# A nanobody against a DUF469 protein

A glycine, with no side chain to shield its backbone, lies in a strand of our target, a DUF469 domain-containing protein from Piscirickettsiaceae. On one side is a helix rich in basic residues, on the other a helix rich in acidic ones.

The target: MSIEQTTQRNRRLRKKLFVGEFTVHVFEVTLQLKEMSLESFEQFVDEFIDVIEENHLILGGSGDGTRQFRGIVASEKRYASATEEDRKTIEAWLKKQPQCDEATVGELVDMNDVF

The starting nanobody: EVQLVESGGGLVQAGDSLRLSCTASGRTRRGETMAWFRQAPGKEREFVSVIDTKFGITDYADSVRGRFSISADSAKNTVYLQMNSLKPEDTAVYYCAVALIPIFEPPISESDFHHWGQGTQVTVSS

Structure prediction before any mutation:
Amino acid sequence: MSIEQTTQRNRRLRKKLFVGEFTVHVFEVTLQLKEMSLESFEQFVDEFIDVIEENHLILGGSGDGTRQFRGIVASEKRYASATEEDRKTIEAWLKKQPQCDEATVGELVDMNDVF
Amino acid sequence: EVQLVESGGGLVQAGDSLRLSCTASGRTRRGETMAWFRQAPGKEREFVSVIDTKFGITDYADSVRGRFSISADSAKNTVYLQMNSLKPEDTAVYYCAVALIPIFEPPISESDFHHWGQGTQVTVSS
């Protein structure tokens, strides 16, 4: 239902963020989370973002209020790409987290293909 | 704990301007997403405007585009909504909201926001 609407709005955001002179690479993270309180979820997100920021990355996500989370990880520097080392670091951290029933870290892809 | 304090609401006449402020305290995140929603009497709460404070990316509901402007002071964790050319249809309680995870991708839904202010009333008379 919302895929076509999301794609149209995402064109403007992609233009502002990434379209310029550069192609930047990012990776997707998909999590299946255990049921938890809002407070526990907030703490998990804080820890996740702390790891993201410690590695000079940024995380942007979307959700529907369920226990599935889909997020995009990018370099914190405009016009810079996330790397394979970044992918491995984030994947290793996620797979150690008891809050995650499943964690999938995608391949590096062109930001314009994801948004 | 994140706390949101809105201010700047009031009673004005059609055509007037108002500036709303929302300050978030408690915690600060790079790339934090802050938004304004509004709820008119008898209606569902609806999206008004959003800003990603790390990248400064903004978006607006079609009904306010060109009249409202969102901006941020990241050092103060404060977001402003400049509302120009106000219409009676803009009458609503305006709510500030914060997403725990930065949001790059529209559409902007209430379910993406986990902390909400108590709201500030804006009334636009004819």

Nothing here has been made or tested, so every structure and binding effect is a prediction. Numbering runs sequentially along each chain rather than by an antibody scheme. Every swap is in the binder, and each candidate is built on the incumbent, the best design so far.

## CDR2 and the flanks of CDR3

Take I57→A + L100→I + I101→L + H114→S. In CDR2, I57 rests on target L13; in CDR3, L100 meets F41 and E42, I101 meets V45 and F69, and H114 meets L38. Would this candidate lose grip in the model?

Result: Yes, its predicted grip loosens, and no reliable pose emerges. Trimming or reshaping these side chains may spoil their fit.

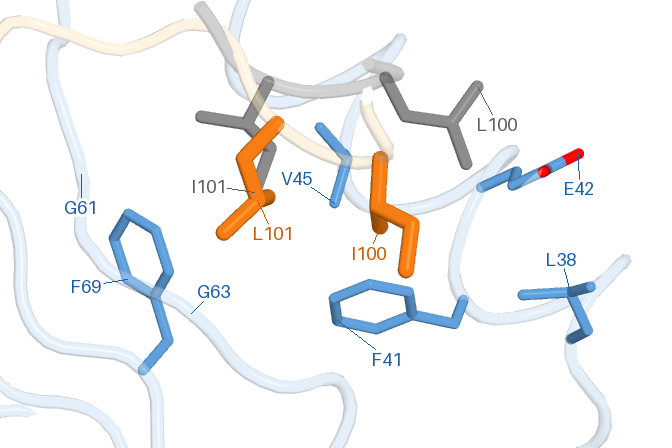
I101→L and L100→I near target F41, V45 and F69, with old side chains gray, new ones orange and target residues blue. Each close-up shows one of several predicted models, with close polar atoms joined by dashes; the discussion ignores those that don't recur across predictions.

Consider T58→Q + I108→Q + H114→S + H115→K. T58 has no lasting contact, I108 and H115 graze target R9 and E42, and H114 lies against L38. Would this hurt modelled binding?

Result: Yes, it is predicted to hurt, leaving the pose uncertain. Both candidates so far include H114→S, but neither isolates it.

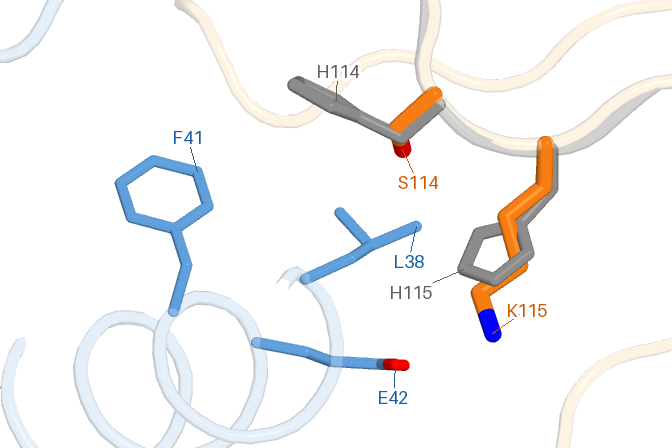
H114→S and H115→K, overlaid on the earlier pose, near target L38, F41 and E42.

## CDR3 along the central strand

Now P102→R + P106→D. P102 shares a backbone hydrogen bond with target G61, the strand glycine, while P106 leans on R9. Does predicted binding strengthen?

Result: Yes, stronger binding is predicted, and this becomes the incumbent. R102 keeps the G61 bond, while D106 sits against target N10 and L13, hydrogen-bonding to the L13 backbone. An acid plausibly suits this basic helix.

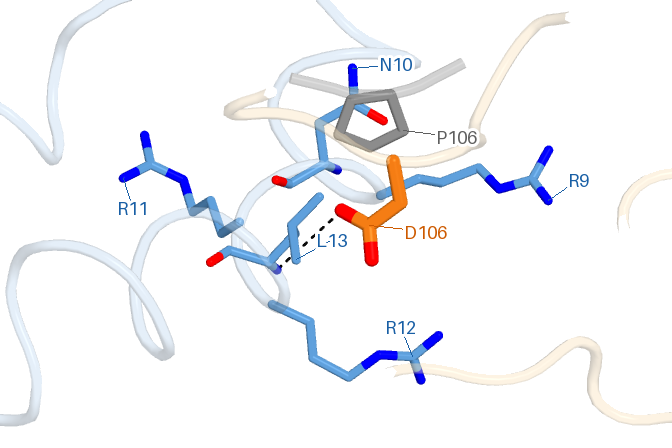
P106→D beside target R9, N10, R12 and L13.

I101 now touches target V45, L59, G60 and F69. Would I101→W loosen the computed grip?

Result: No, the predicted grip stays about the same, so I101 remains. Tryptophan keeps V45 and F69 and reaches F41, G61 and G65, but binder F104 leaves target I72 and M111. Gains and losses may cancel.

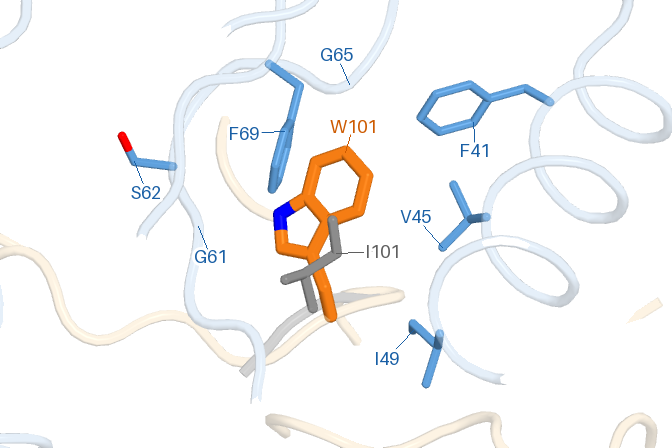
I101→W among target F41, V45, G61 and F69.

Next comes K54→Y + L100→Y + R102→D + I103→M. K54 forms a salt bridge with target E53, L100 contacts F41 and E42, R102 bonds to G61, and I103 brushes L13, L17 and G61. Would predicted binding suffer?

Result: Yes, it is expected to suffer badly, with no dependable pose. The removed salt bridge, reversed charge or added bulk could each contribute.

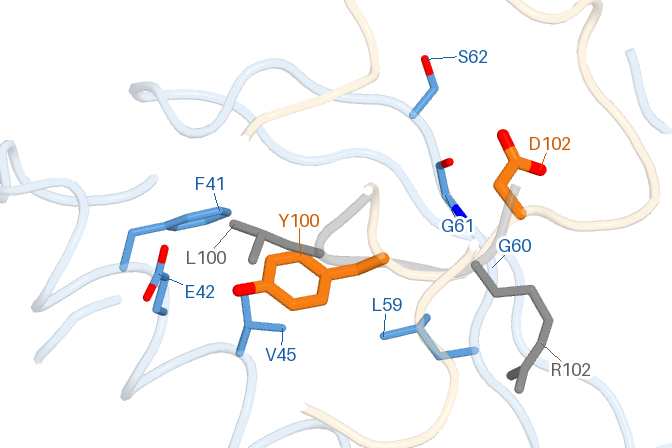
R102→D and L100→Y, overlaid on the earlier pose, near target F41, E42 and G61.

D106→P restores the original proline where aspartate engages target N10 and L13. Does that bring stronger modelled binding?

Result: No, predicted binding weakens sharply and the pose is unresolved. Proline cannot reproduce aspartate's hydrogen bonding, a likely reason. Evidently R102 alone does not account for the earlier gain.

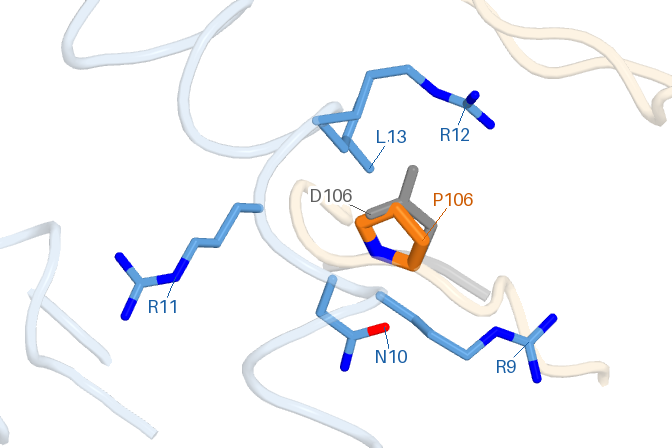
D106→P, overlaid on the earlier pose, beside target N10, R12 and L13.

Take R27→K + K54→T + L100→N + F104→V. R27, in CDR1, has no stable partner; K54 pairs with target E53; L100 touches F41 and E42; and F104 nestles among F18, L59, G60, I72 and M111. Would the modelled grip slip?

Result: Yes, it is predicted to slip greatly, and no convincing pose appears. Losing both a charge pair and nonpolar surface may be responsible.

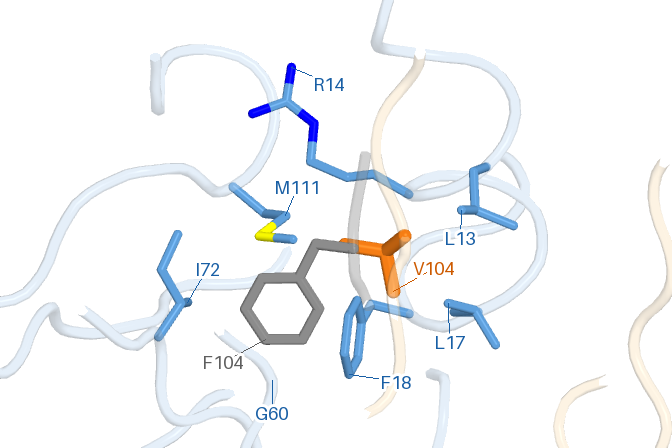
F104→V, overlaid on the earlier pose, near target F18, G60, I72 and M111.

F104→I changes only that ring, in its hollow by target F18 and I72. Would it hurt computed binding?

Result: No, it should actually help, and the candidate becomes the incumbent. I104 keeps F18, G60 and I72 and adds G61, while binder K54 gains a salt bridge to target E76. A smaller but still substantial hydrophobe may let the loop settle against the strand.

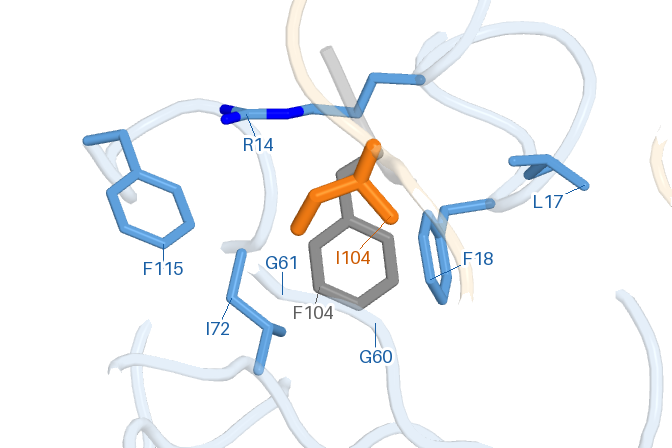
F104→I among target F18, G60, G61 and I72.

Consider L100→M + D106→L. L100 rests on target F41 and E42; D106 touches N10 and L13 and bonds to the backbones of R12 and L13. Is stronger binding predicted?

Result: No, modelled binding weakens greatly. M100 touches V45 instead, and L106 contacts R9, N10 and L13 but trades the old hydrogen bonds for one to N10. As with proline, losing the acid may matter, though M100 could share the blame.

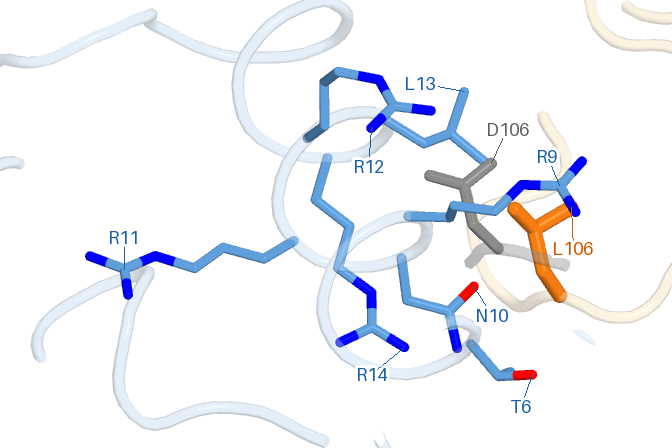
D106→L beside target R9, N10, R12 and L13.

S109, further along CDR3, makes no persistent contact. Would S109→R cost any predicted grip?

Result: No, the computed grip is essentially unchanged, and S109 stays. Arginine only skims target S62 and D64, probably too lightly to matter.

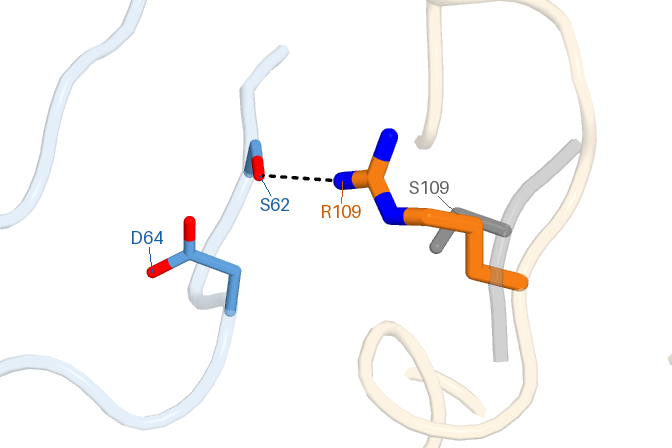
S109→R near target S62 and D64.

## CDR1, CDR2 and the two helices

R30, in CDR1, has no regular partner in the incumbent. Would R30→H hurt predicted binding?

Result: Yes, it is predicted to hurt severely. H30 finds no partner either. Elsewhere, binder D52 and I57 leave target L17, and K54 loses E76, but the local contacts do not explain why.

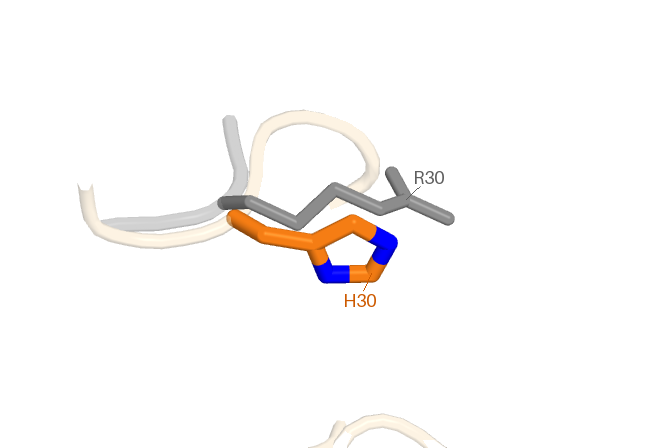
R30→H, with no target residue close enough to draw.

Now R30→H + G31→R + D52→Y + D112→E. Neither R30 nor G31 holds the target, D52 in CDR2 lies against target L17, and D112 in CDR3 grazes S62. Does modelled binding strengthen?

Result: Yes, stronger binding is predicted, giving a new incumbent with a shifted pose. H30 lies against target D46 and I49, hydrogen-bonding to D46 through its backbone and also to D50. Y52 rests on K16, E112 bonds to S62, and R31 stays free, while binder R27 pairs with target E39. Since R30→H alone fares poorly, its contacts seem to depend on the accompanying swaps.

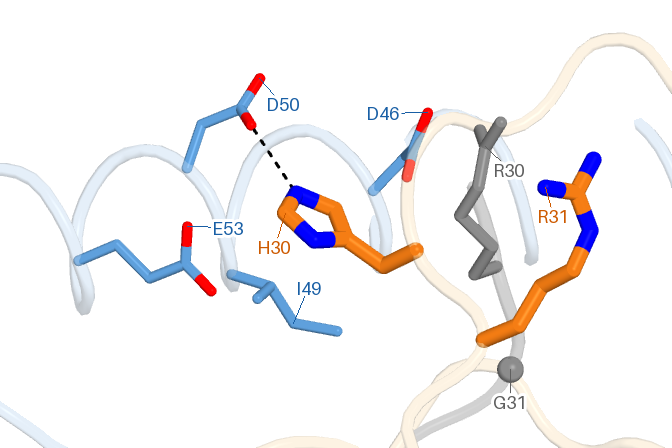
R30→H and G31→R near target D46, I49, D50 and E53.

Take Y52→I + I101→T. Y52 leans on target K16, and I101 on G61 and F69. Would the candidate lose grip in the model?

Result: Yes, its predicted grip loosens greatly. I52 moves to L17, and T101 touches L59 and F69 and bonds to the G61 backbone. The pose shifts, and CDR1 loses its E39 salt bridge and rearranges around D46, which may outweigh the new bond.

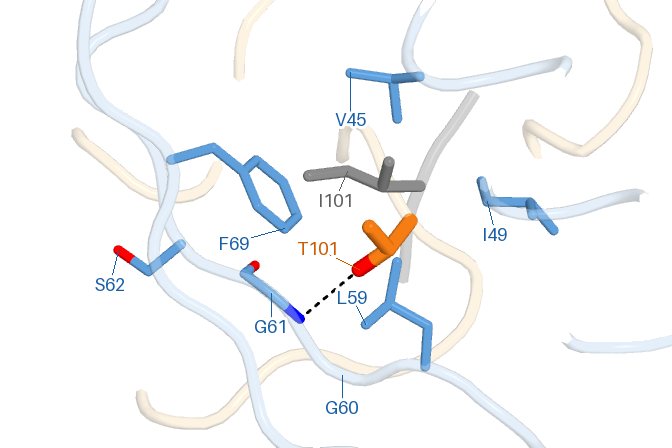
I101→T near target L59, G61 and F69.

F55, in CDR2, sits against target F18 and I58. Would F55→Y harm computed binding?

Result: No, the model suggests no real effect, and F55 is retained. Tyrosine keeps both contacts and bonds to the E76 backbone, perhaps merely replacing a bond to water.

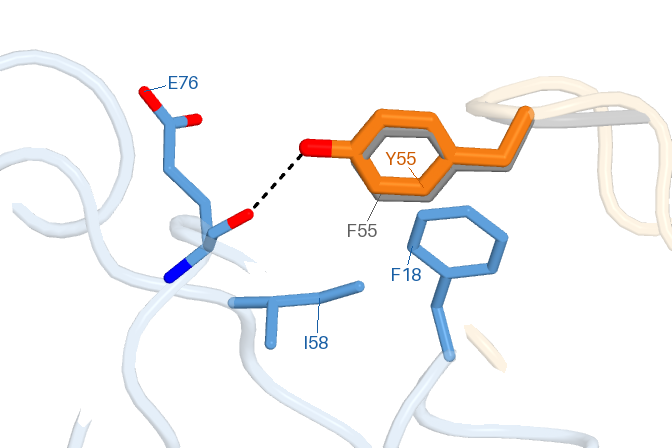
F55→Y beside target F18, I58 and E76.

Consider H30→I + R102→M. H30 engages target D46, I49 and D50; R102 touches L17 and I58 and bonds to the backbones of K16 and G61. Is the predicted binding stronger?

Result: No, it is predicted to weaken, and the pose moves. I30 holds nothing steadily, while M102 touches L13 and G60, keeping the G61 bond but losing K16. Neither new side chain can donate a hydrogen bond, which may explain the decline.

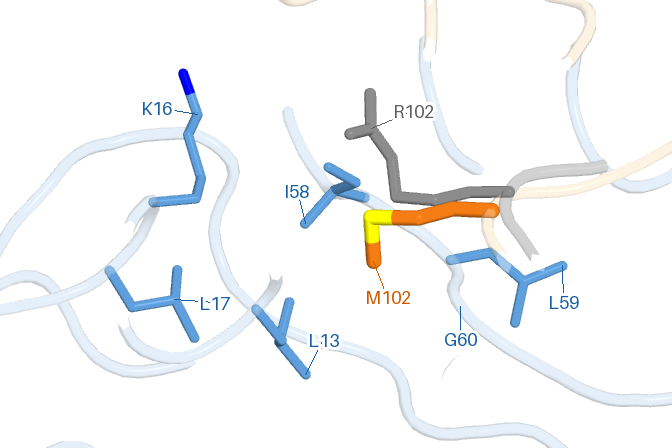
R102→M near target L13, K16, L17 and G60.

Now Y52→I + L100→T. Y52 contacts target K16, and L100 covers E42 and V45. Would the modelled grip loosen?

Result: Yes, a much looser grip is predicted. I52 has no lasting contact, although T100 adds F41 and a hydrogen bond to E42. The pose shifts, and CDR1 again loses E39. Both Y52→I candidates behave this way, hinting that tyrosine steadies the pose, though neither isolates it.

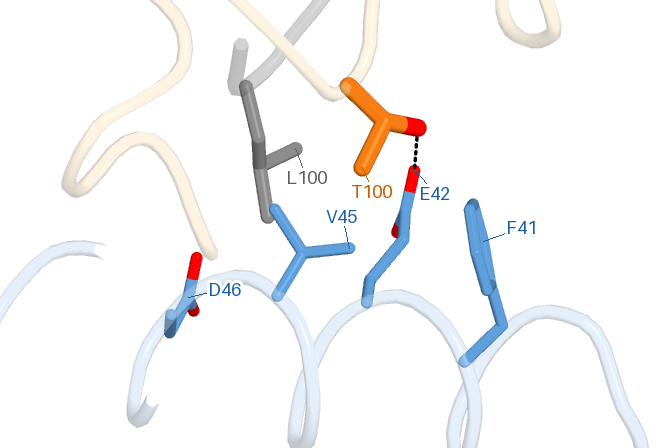
L100→T near target F41, E42 and V45.

## The whole interface

The best design carries R30→H + G31→R + D52→Y + P102→R + F104→I + P106→D + D112→E. It is predicted to bind far better than the start, with a confidently modelled interface.

Its sequence: EVQLVESGGGLVQAGDSLRLSCTASGRTRHRETMAWFRQAPGKEREFVSVIYTKFGITDYADSVRGRFSISADSAKNTVYLQMNSLKPEDTAVYYCAVALIRIIEDPISESEFHHWGQGTQVTVSS

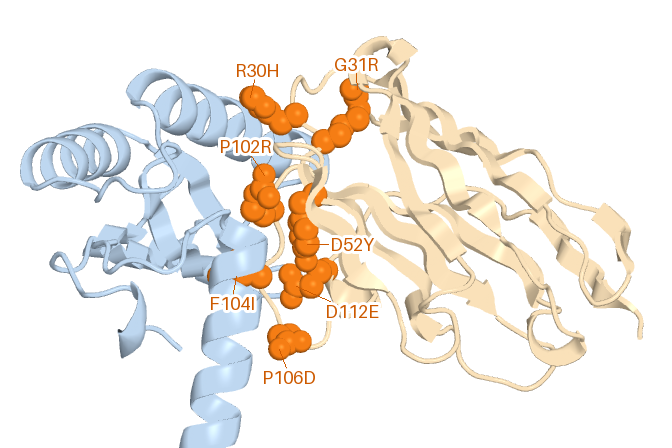
The final complex, with the target pale blue, the binder pale orange and the changed side chains as orange spheres.

What does this target want? The predictions favor a CDR3 that meets the backbone of target G61 through binder positions 102 and 104. The clearest side-chain preferences are isoleucine over phenylalanine at 104, against target L13, L17 and I72, and aspartate over proline at 106, which ends up paired with target R12. Hydrophobes at 100 and 101 cover target V45 and F69, with room for tryptophan at 101.

Toward the acidic helix, the models favor basic and hydrogen-bonding CDR1 residues: R27 for target E39, and R29 and H30 for D46 and D50. In CDR2, they favor Y52 against target K16, K54 facing E76, and either phenylalanine or tyrosine at 55.

They argue against introducing H30 alone and, less certainly, against nonpolar residues at 106 or replacing Y52, L100 or R102. An added hydrogen bond is no guarantee of better predicted binding, especially when the rest of the pose moves.